# A nanobody against Mycoplasmatota dihydrofolate reductase

Target, dihydrofolate reductase from Mycoplasmatota: MINLIWAWDINRLIGSNQDLPWYYPEDLKYFKAVTLNKTVLMGRKTLDSILKRNKKPLPSRKNVVLSHQENVHDDVETIHDLKKYLLTHPNEDIFVIGGKSIFEQSIQYADKLYITEILKSYQGDIYLNDIDLSAFTLVSKTCQDDLCFCIYERKTTR

Starting nanobody, numbered sequentially along the chain: QVKLEESGGGLVQAGGSLRLSCAASERIDNPKLAAWFRQAPGAEREFVAVIHWIGGITYYADSVKGRFTISRDNAKVTVYLQMNNLKREDTAVYFCAVRAAVRIGGTLTMKLYWGQGTQVTVSS

This is the structural model for those sequences.
């Protein structure tokens, strides 16, 4: 299963260069629950942000980073070809966790989208303005306080 | 129960061509990926080619790139491998695989179907 997971505000903001402009513990718990014991695939900037906050990769998950450099981190698998990884690991549950460029490159392969909608406006500089959801159907939406947890499935082409 | 069956294997001279076909015994409703793998005697099964079903995007092992072409027929759920400029090192049993989404109790689940294999032998 190829999945993308992100949170965005009402303006499609997903973050800043170094950090998230918000703090929602329930979204962090949801992210952990959905991705636990799975593969998480990310760009180098996203990995650097995780290492800055946590001092280590995401625990209890297979961490994979797309980079042109070799051996970016001892506990993270470095890959150089996103398409190759996504198409040649059919037995893995893969969660693409960011950033913007990796989401834009991978959405064409995605089976499911996990999108947390944050019902407020924040300031930042990284937006997913060009993401097109028309190929997907909303199959679950659960709202609590400022958050709506949405799950989309790719439309069947029967 | 869905079964995949490969055909089109056989003996061919080096530099020759073969076209493999892989057909499902029943319609697969939601195919996501189709692939070919091969296994030479005494070796582990290795990746050859894959096609993303909906988008038609392909990826090839370096050893076959430019010589082999994977394709599919949406209507029949049939997978093909055109093999050109065959070399002795292409000798193997070739297996097709199809990964499909199925819904079990409202949950979207992936199933992987395998064929039984077809022998390809490239003579000098």
């Amino acid at each position: 299963m190829i999945n993308l997971i992100w949170a965005w505000d009402i303006n499609r903001l997903i973050g800043s260069n170094q950090d998230l402009p918000w703090y929602y513990p329930e979204d962090l718990k949801y992210f952990k629950a959905v991705t636990l014991n799975k593969t998480v695939l990310m760009g180098r900037k996203t990995l650097d942000s995780i290492l800055k906050r946590n001092k280590k990769p995401l625990p209890s998950r297979k961490n994979v980073v797309l980079s042109h450099q070799e051996n970016v981190h001892d506990d993270v698998e470095t890959i150089h070809d996103l398409k190759k990884y996504l198409l040649t690991h059919p037995n893995e549950d893969i969660f693409v966790i960011g950033g913007k460029s990796i989401f834009e490159q991978s959405i064409q392969y995605a089976d499911k989208l996990y999108i947390t909608e944050i019902l407020k406006s924040y300031q930042g500089d990284i937006y997913l303005n060009d993401i097109d959801l028309s190929a997907f159907t909303l199959v679950s939406k659960t709202c609590q306080d400022d958050l709506c947890f949405c799950i989309y499935e790719r439309k069947t082409t029967r | 129960q869905v079964k995949l069956e490969e055909s089109g294997g056989g003996l061919v001279q080096a530099g020759g061509s073969l076209r493999l076909s892989c057909a499902a015994s029943e319609r697969i409703d939601n195919p996501k990926l189709a692939a070919w793998f091969r296994q030479a005697p005494g070796a582990e099964r290795e990746f050859v080619a894959v096609i993303h079903w909906i988008g038609g995007i392909t990826y090839y092992a370096d050893s076959v790139k430019g010589r082999f072409t994977i394709s599919r027929d949406n209507a029949k759920v049939t997978v093909y491998l055109q093999m050109n400029n065959l070399k002795r090192e292409d000798t193997a049993v070739y297996f097709c695989a199809v990964r499909a989404a199925v819904r079990i109790g409202g949950t979207l689940t992936m199933k992987l179907y395998w064929g039984q294999g077809t022998q390809v032998t490239v003579s000098s």

None of these nanobodies was made or assayed, and every structure and effect on binding is a computed prediction.

## CDR2 and the charged residues of CDR1 and CDR3

The first step, G55T in CDR2, increased predicted affinity greatly. The glycine had made no lasting contact, and the threonine only grazed Q108 in a target helix. Meanwhile the binder's I54 and Y59 lost their packing against target T157 and K83, respectively. These contacts did not explain the gain, although replacing a flexible glycine may have steadied the loop. This variant became the template, the best design so far and the basis for further substitutions.

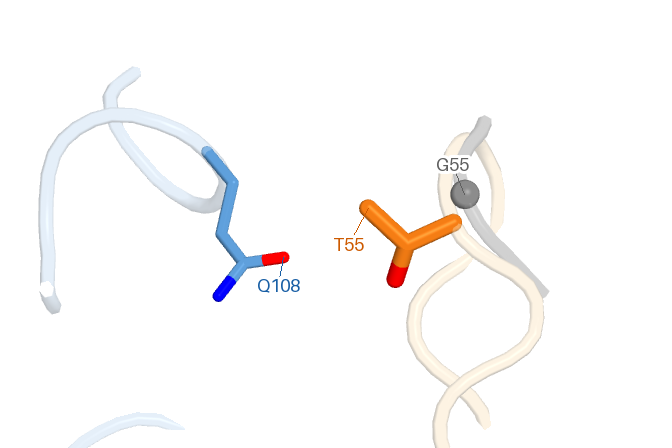
G55T beside target Q108, with the old side chain in gray, the new one in orange and the target in blue. Throughout, dashed lines are the polar contacts of just the one model drawn; the discussion ignores those that don't recur across predictions.

K32E, in CDR1, decreased predicted affinity sharply and was discarded. The lysine had rested against target D111 and formed a salt bridge with it. With glutamate, the nanobody could not be placed reliably on the target, so its new contacts were unknown. The charge reversal probably turned an attraction to D111 into a repulsion.

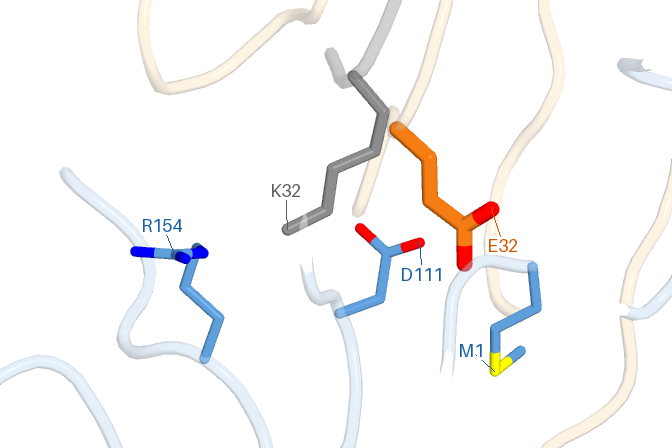
K32E, shown with target M1, D111 and R154.

Y59D in CDR2 also caused a large decrease in predicted affinity, and the template stayed as it was. The tyrosine had lain across K84 and T88 on a target helix. The aspartate instead paired with target K83 and hydrogen-bonded to Y109, and the whole nanobody shifted. Its framework picked up contacts with K84 and T88, while its H52 left target L87 and its I57 left K83 and Y109. The new polar bonds apparently could not repay the disturbed CDR2 packing.

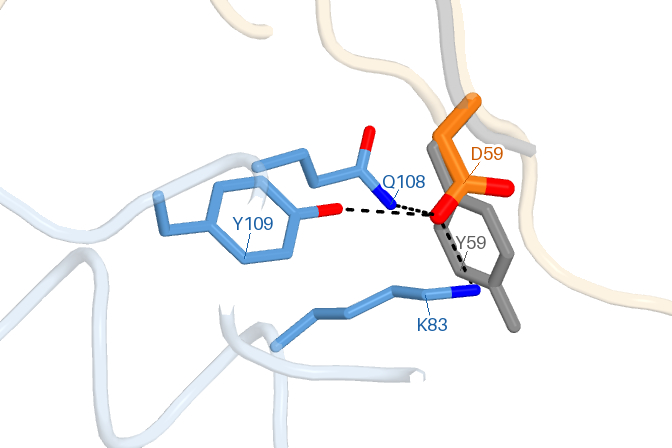
Y59D near target K83, Q108 and Y109, with the old binder superimposed on the new pose.

With R103I in CDR3, predicted affinity fell steeply, so arginine was retained. It had formed a salt bridge with E153 on a target strand, whereas the shorter, uncharged isoleucine found no stable partner. Contacts from binder K32 to target D111, R99 to N91 and L108 to M1 were lost too, suggesting that the ion pair helped hold a wider area in place.

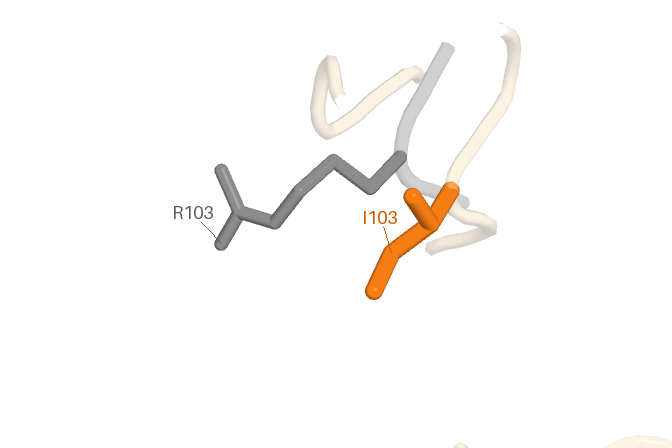
R103I, with the old binder overlaid on the new pose and no target residue near enough to draw.

D29E in CDR1 left predicted affinity essentially unchanged and was not adopted. Both acids merely brushed T156 in the target's C-terminal tail, so an extra methylene had little to act on. The hydrogen bond from binder R99 to target N91 disappeared without evident cost.

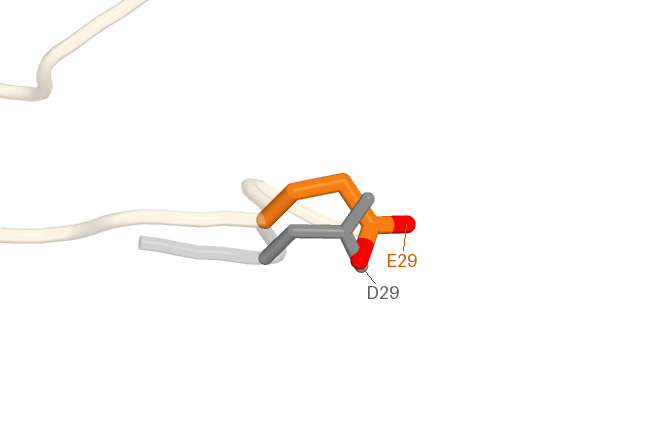
D29E, with no target residue within drawing range.

## The surface around target M1, P90 and D111

The next step, T55V+R99K+M110Q, lowered predicted affinity greatly and was set aside. Valine at 55 skimmed target Q108, as threonine had, and also R154. In CDR3, lysine at 99 kept the arginine's contacts with target P90 but not its hydrogen bond to N91. Glutamine at 110 preserved the methionine's packing against target M1 and added a hydrogen bond to its backbone. The salt bridge from binder K32 to D111 broke, a plausible cost, but no single substitution could be blamed.

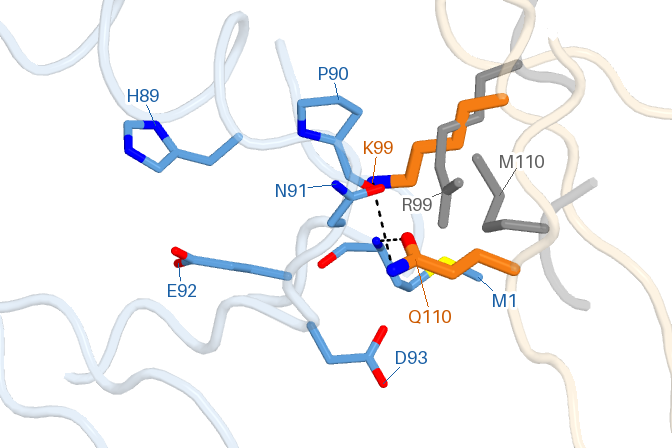
R99K+M110Q among target M1, H89, P90, N91, E92 and D93.

A large decrease in predicted affinity likewise followed D29W+V50L+L108F, leaving the template unchanged. Tryptophan at 29 remained at the fringe, by target T157, and leucine at 50 in CDR2 reached T88 as well as L87. In CDR3, L108 had fitted against target M1, K112 and E153, and phenylalanine exchanged M1 for D111. Binder I57 and T58 lost their hold on target K83, while K32 approached the like-charged target R154. The added bulk may have unsettled the fit, though the three effects could not be separated.

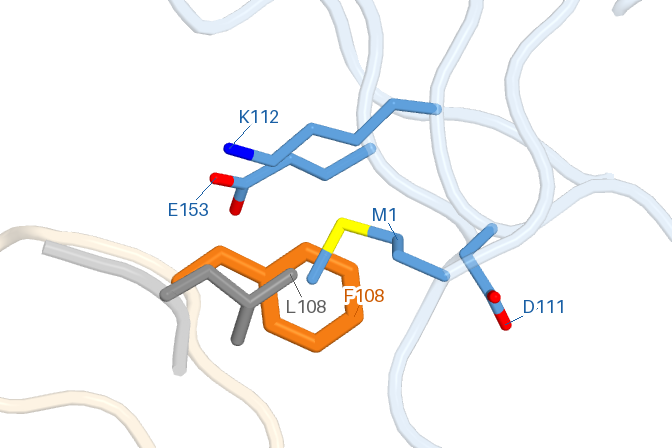
L108F against target M1, D111, K112 and E153.

L108W, made alone, decreased predicted affinity by a wide margin and was rejected. The tryptophan kept none of the leucine's steady contacts with target M1, K112 and E153. Binder R99 traded its bond to target N91 for a salt bridge with D93, but the bridges from K32 to D111 and from R103 to E153 both broke. The site seemed to suit a medium-sized aliphatic group, with an indole too large to leave the neighboring ion pairs intact.

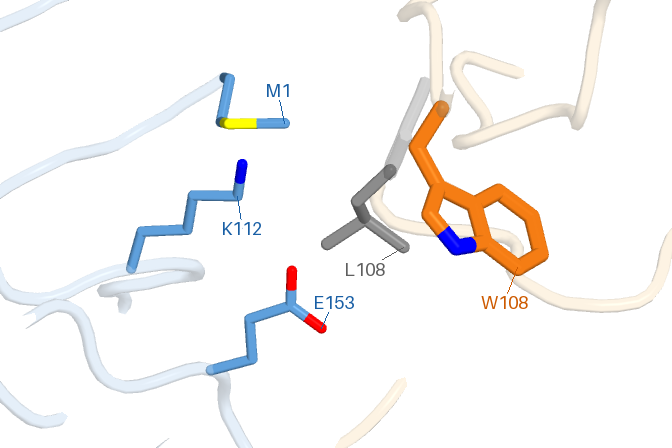
L108W, shown with target M1, K112 and E153.

## The target's helices and the P90 loop

K32R+I57D+R99K increased predicted affinity and gave a new template. Arginine at 32 maintained the salt bridge with target D111 and lay against R154 despite their shared charge. Aspartate at 57 in CDR2 retained the isoleucine's packing with target K83 and Y109 and added a hydrogen bond to Y109. Lysine at 99 again held P90 and released N91. Binder T55 also gained contact with Y109, and M110 with D111. A carboxylate is a good partner for a tyrosine hydroxyl, which may have helped, but the gain belonged to the combination.

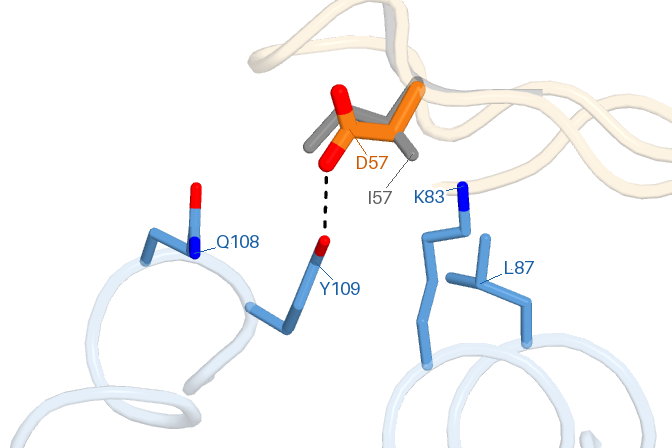
I57D among target K83, L87, Q108 and Y109.

K99Q+I104V+T109V+L112I, all in CDR3, raised predicted affinity further, and this variant became the template in turn. Glutamine at 99 kept the hydrogen bond to the backbone of target P90 without the lysine's packing or charge. Position 104 remained out of steady contact, 109 still only grazed target M1, and 112 now skimmed P90 as well as N91. In CDR1, L33 settled against target L87. These small changes offered no clear explanation, and none of the substitutions was isolated.

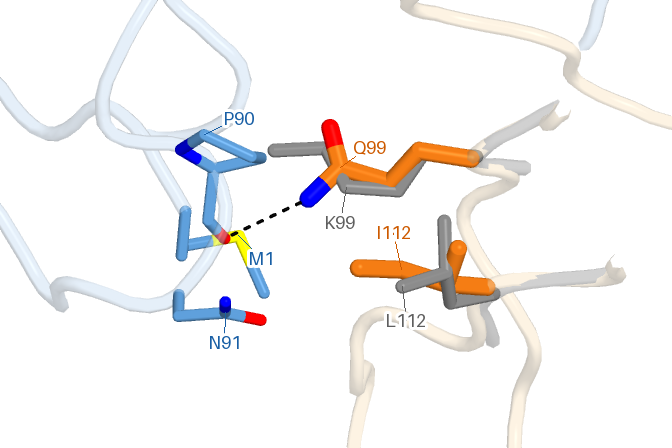
K99Q+L112I near target M1, P90 and N91.

H52I in CDR2 brought a steep decrease in predicted affinity, so histidine stayed. Both side chains lay against target L87 and Y109, and the visible differences arose elsewhere. Binder N30 lost a hydrogen bond to the backbone of target T157, L33 left L87, and I54 left R154, although framework F47 gained contact with T88. The flat, polar imidazole may have seated the loops in a way that branched isoleucine could not.

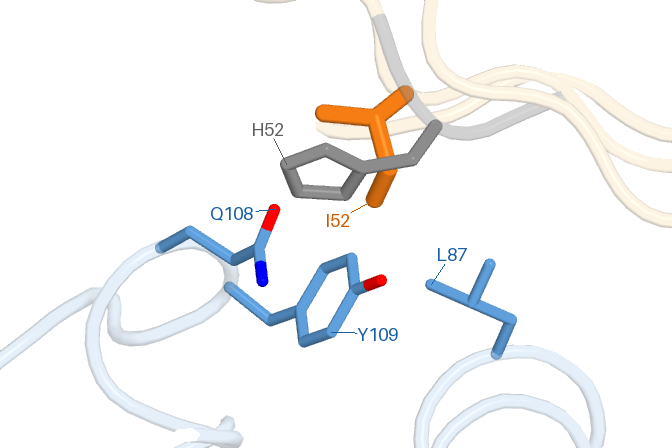
H52I beside target L87, Q108 and Y109.

## CDR1 near the target's tail and L87

After D29S, predicted affinity was about the same, and the template was kept. Aspartate had made glancing contact with target T157 and R158, and serine did likewise with T156 and T157. The hydrogen bond from binder N30 to the T157 backbone was lost here too, which suggested that its loss alone had not caused the decrease with H52I.

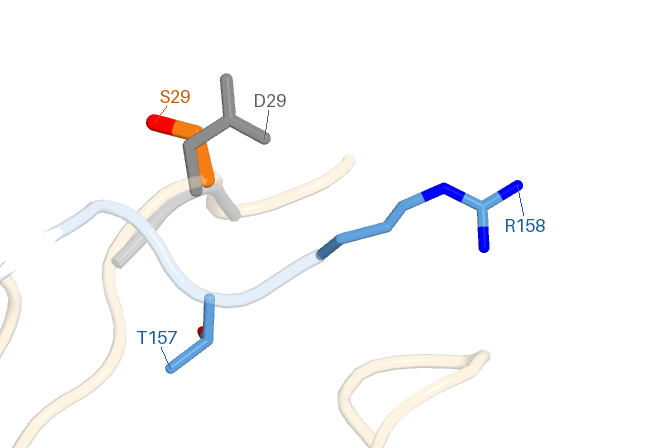
D29S alongside target T157 and R158.

L33A made little difference to predicted affinity and was not carried forward. Shortening the leucine removed its packing against target L87. Binder Y59 also lost its hydrogen bond to target K84, while I54 gained contact with T157. Since binder V50 and H52 also covered L87, the leucine may have been largely redundant.

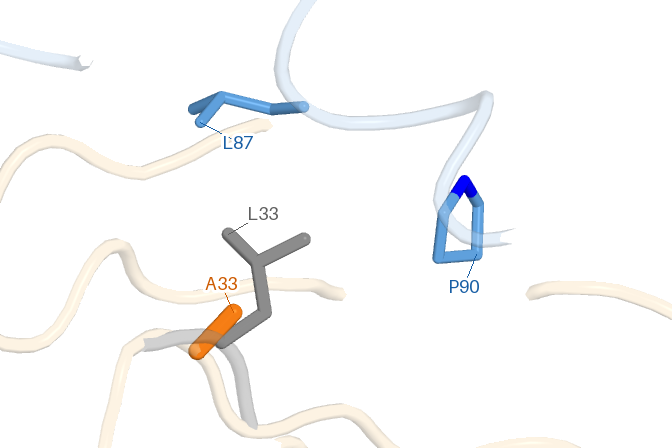
L33A, shown with target L87 and P90.

## CDR2 along the target's K83 helix

D29R+T55Q+T58H+I112L decreased predicted affinity greatly and was dropped. Arginine at 29 stayed peripheral, and leucine at 112 gave up light contacts with target P90 and N91. Glutamine at 55 kept the threonine's packing with target Q108 and Y109 and added a hydrogen bond to the Q108 backbone. With histidine at 58, the backbone hydrogen bond to target K83 gave way to a faint contact with L87. Binder L33 and I54 also left L87 and R154. The cause was unresolved, but an added hydrogen bond had again failed to ensure a gain.

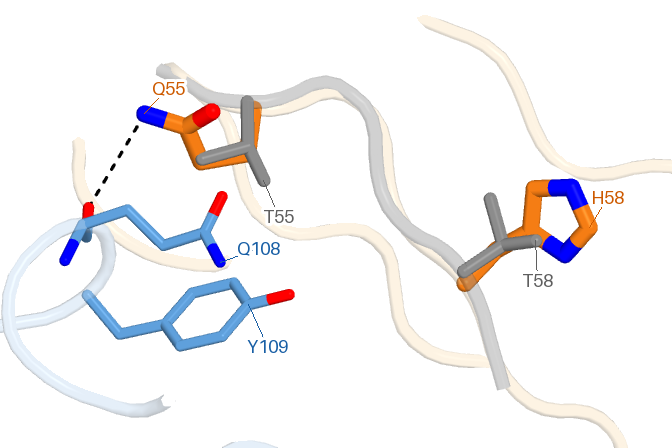
T55Q+T58H, shown with target Q108 and Y109.

Predicted affinity decreased with L33F+V50I+D57G, though less severely, and the template stood. The larger residues at 33 and 50 kept contact with target L87 and extended to P90, with the phenylalanine also reaching I2. Glycine at 57 surrendered the aspartate's packing against target K83 and Y109 and its hydrogen bond to Y109, and neighboring T58 lost its backbone bond to K83. These losses may have outweighed the added hydrophobic contact, although crowding by the larger residues was also possible.

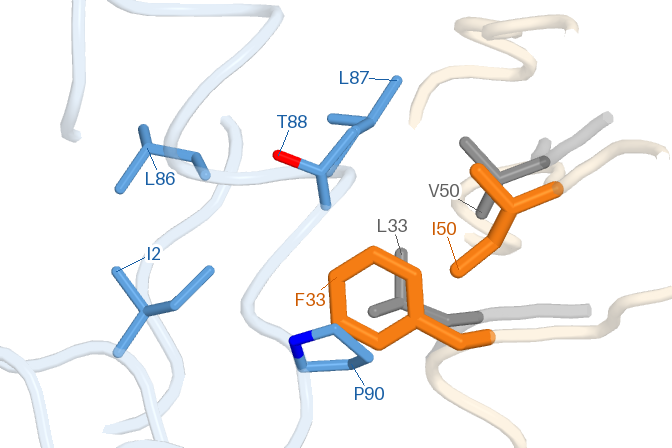
L33F+V50I among target I2, L86, L87, T88 and P90.

R27L+T58S+Y59I held predicted affinity roughly level and did not replace the template. Leucine at 27 in CDR1 lost the arginine's contact with target R158, and serine at 58 lost the backbone hydrogen bond to K83. Isoleucine at 59 could not make the tyrosine's hydrogen bond to target K84, but it spread its packing from K84 and T88 to K83 and L87. This broader nonpolar contact may have offset the losses, or the lost contacts may have been worth little.

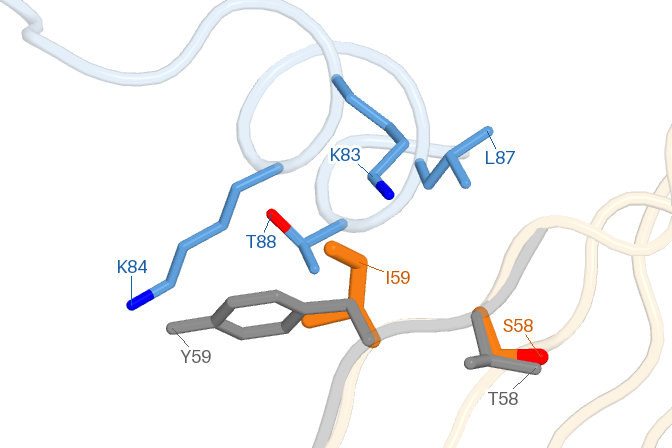
T58S+Y59I along target K83, K84, L87 and T88.

N30F+P31A+D57W+Y59F produced a large decrease in predicted affinity and was not kept. In CDR1, phenylalanine at 30 still lay against target T156 but lacked the asparagine's hydrogen bonds to T157, and alanine at 31 lost the proline's slight contact there. Tryptophan at 57 abandoned target Y109 and lay along K83, K84 and L87. Phenylalanine at 59 preserved the ring's packing but had no hydroxyl for K84. Binder R32 also left target R154, and L108 left K112. Losing the bond to Y109 may have contributed, as with D57G, but neither step isolated it.

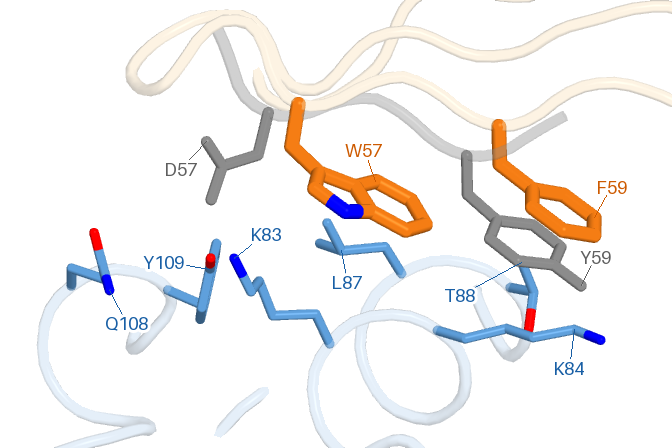
D57W+Y59F with target K83, K84, L87, T88, Q108 and Y109.

## The interface as a whole

The best design differed from the start by K32R+G55T+I57D+R99Q+I104V+T109V+L112I. Its predicted affinity was far higher, and its interface was modelled with confidence.

Final nanobody: QVKLEESGGGLVQAGGSLRLSCAASERIDNPRLAAWFRQAPGAEREFVAVIHWITGDTYYADSVKGRFTISRDNAKVTVYLQMNNLKREDTAVYFCAVQAAVRVGGTLVMKIYWGQGTQVTVSS

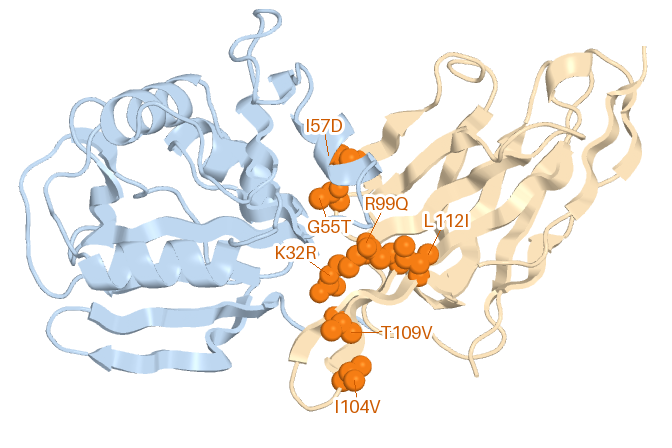
The final complex, with the target in pale blue, the nanobody in pale orange and the side chains that differ from the start as orange spheres.

The predictions favored positive side chains at binder positions 32 and 103, facing target D111 and E153, with leucine at 108 against M1, K112 and E153. In CDR2 they favored histidine at 52 against target L87 and Y109, threonine rather than glycine at 55, and a residue at 59 able to pack along K84 and T88, such as tyrosine or perhaps isoleucine. Aspartate at 57, bonded to target Y109, and glutamine at 99, bonded to the P90 backbone, were supported only as parts of combinations. Modest changes at binder positions 29 and 33 mattered little.

The changes to avoid, on these predictions, were an acid at 32 or 59, isoleucine at 52 or 103, and a bulky aromatic at 108. More broadly, the models favored keeping both salt bridges and the fit of CDR2 against the helices over adding new contacts at their expense.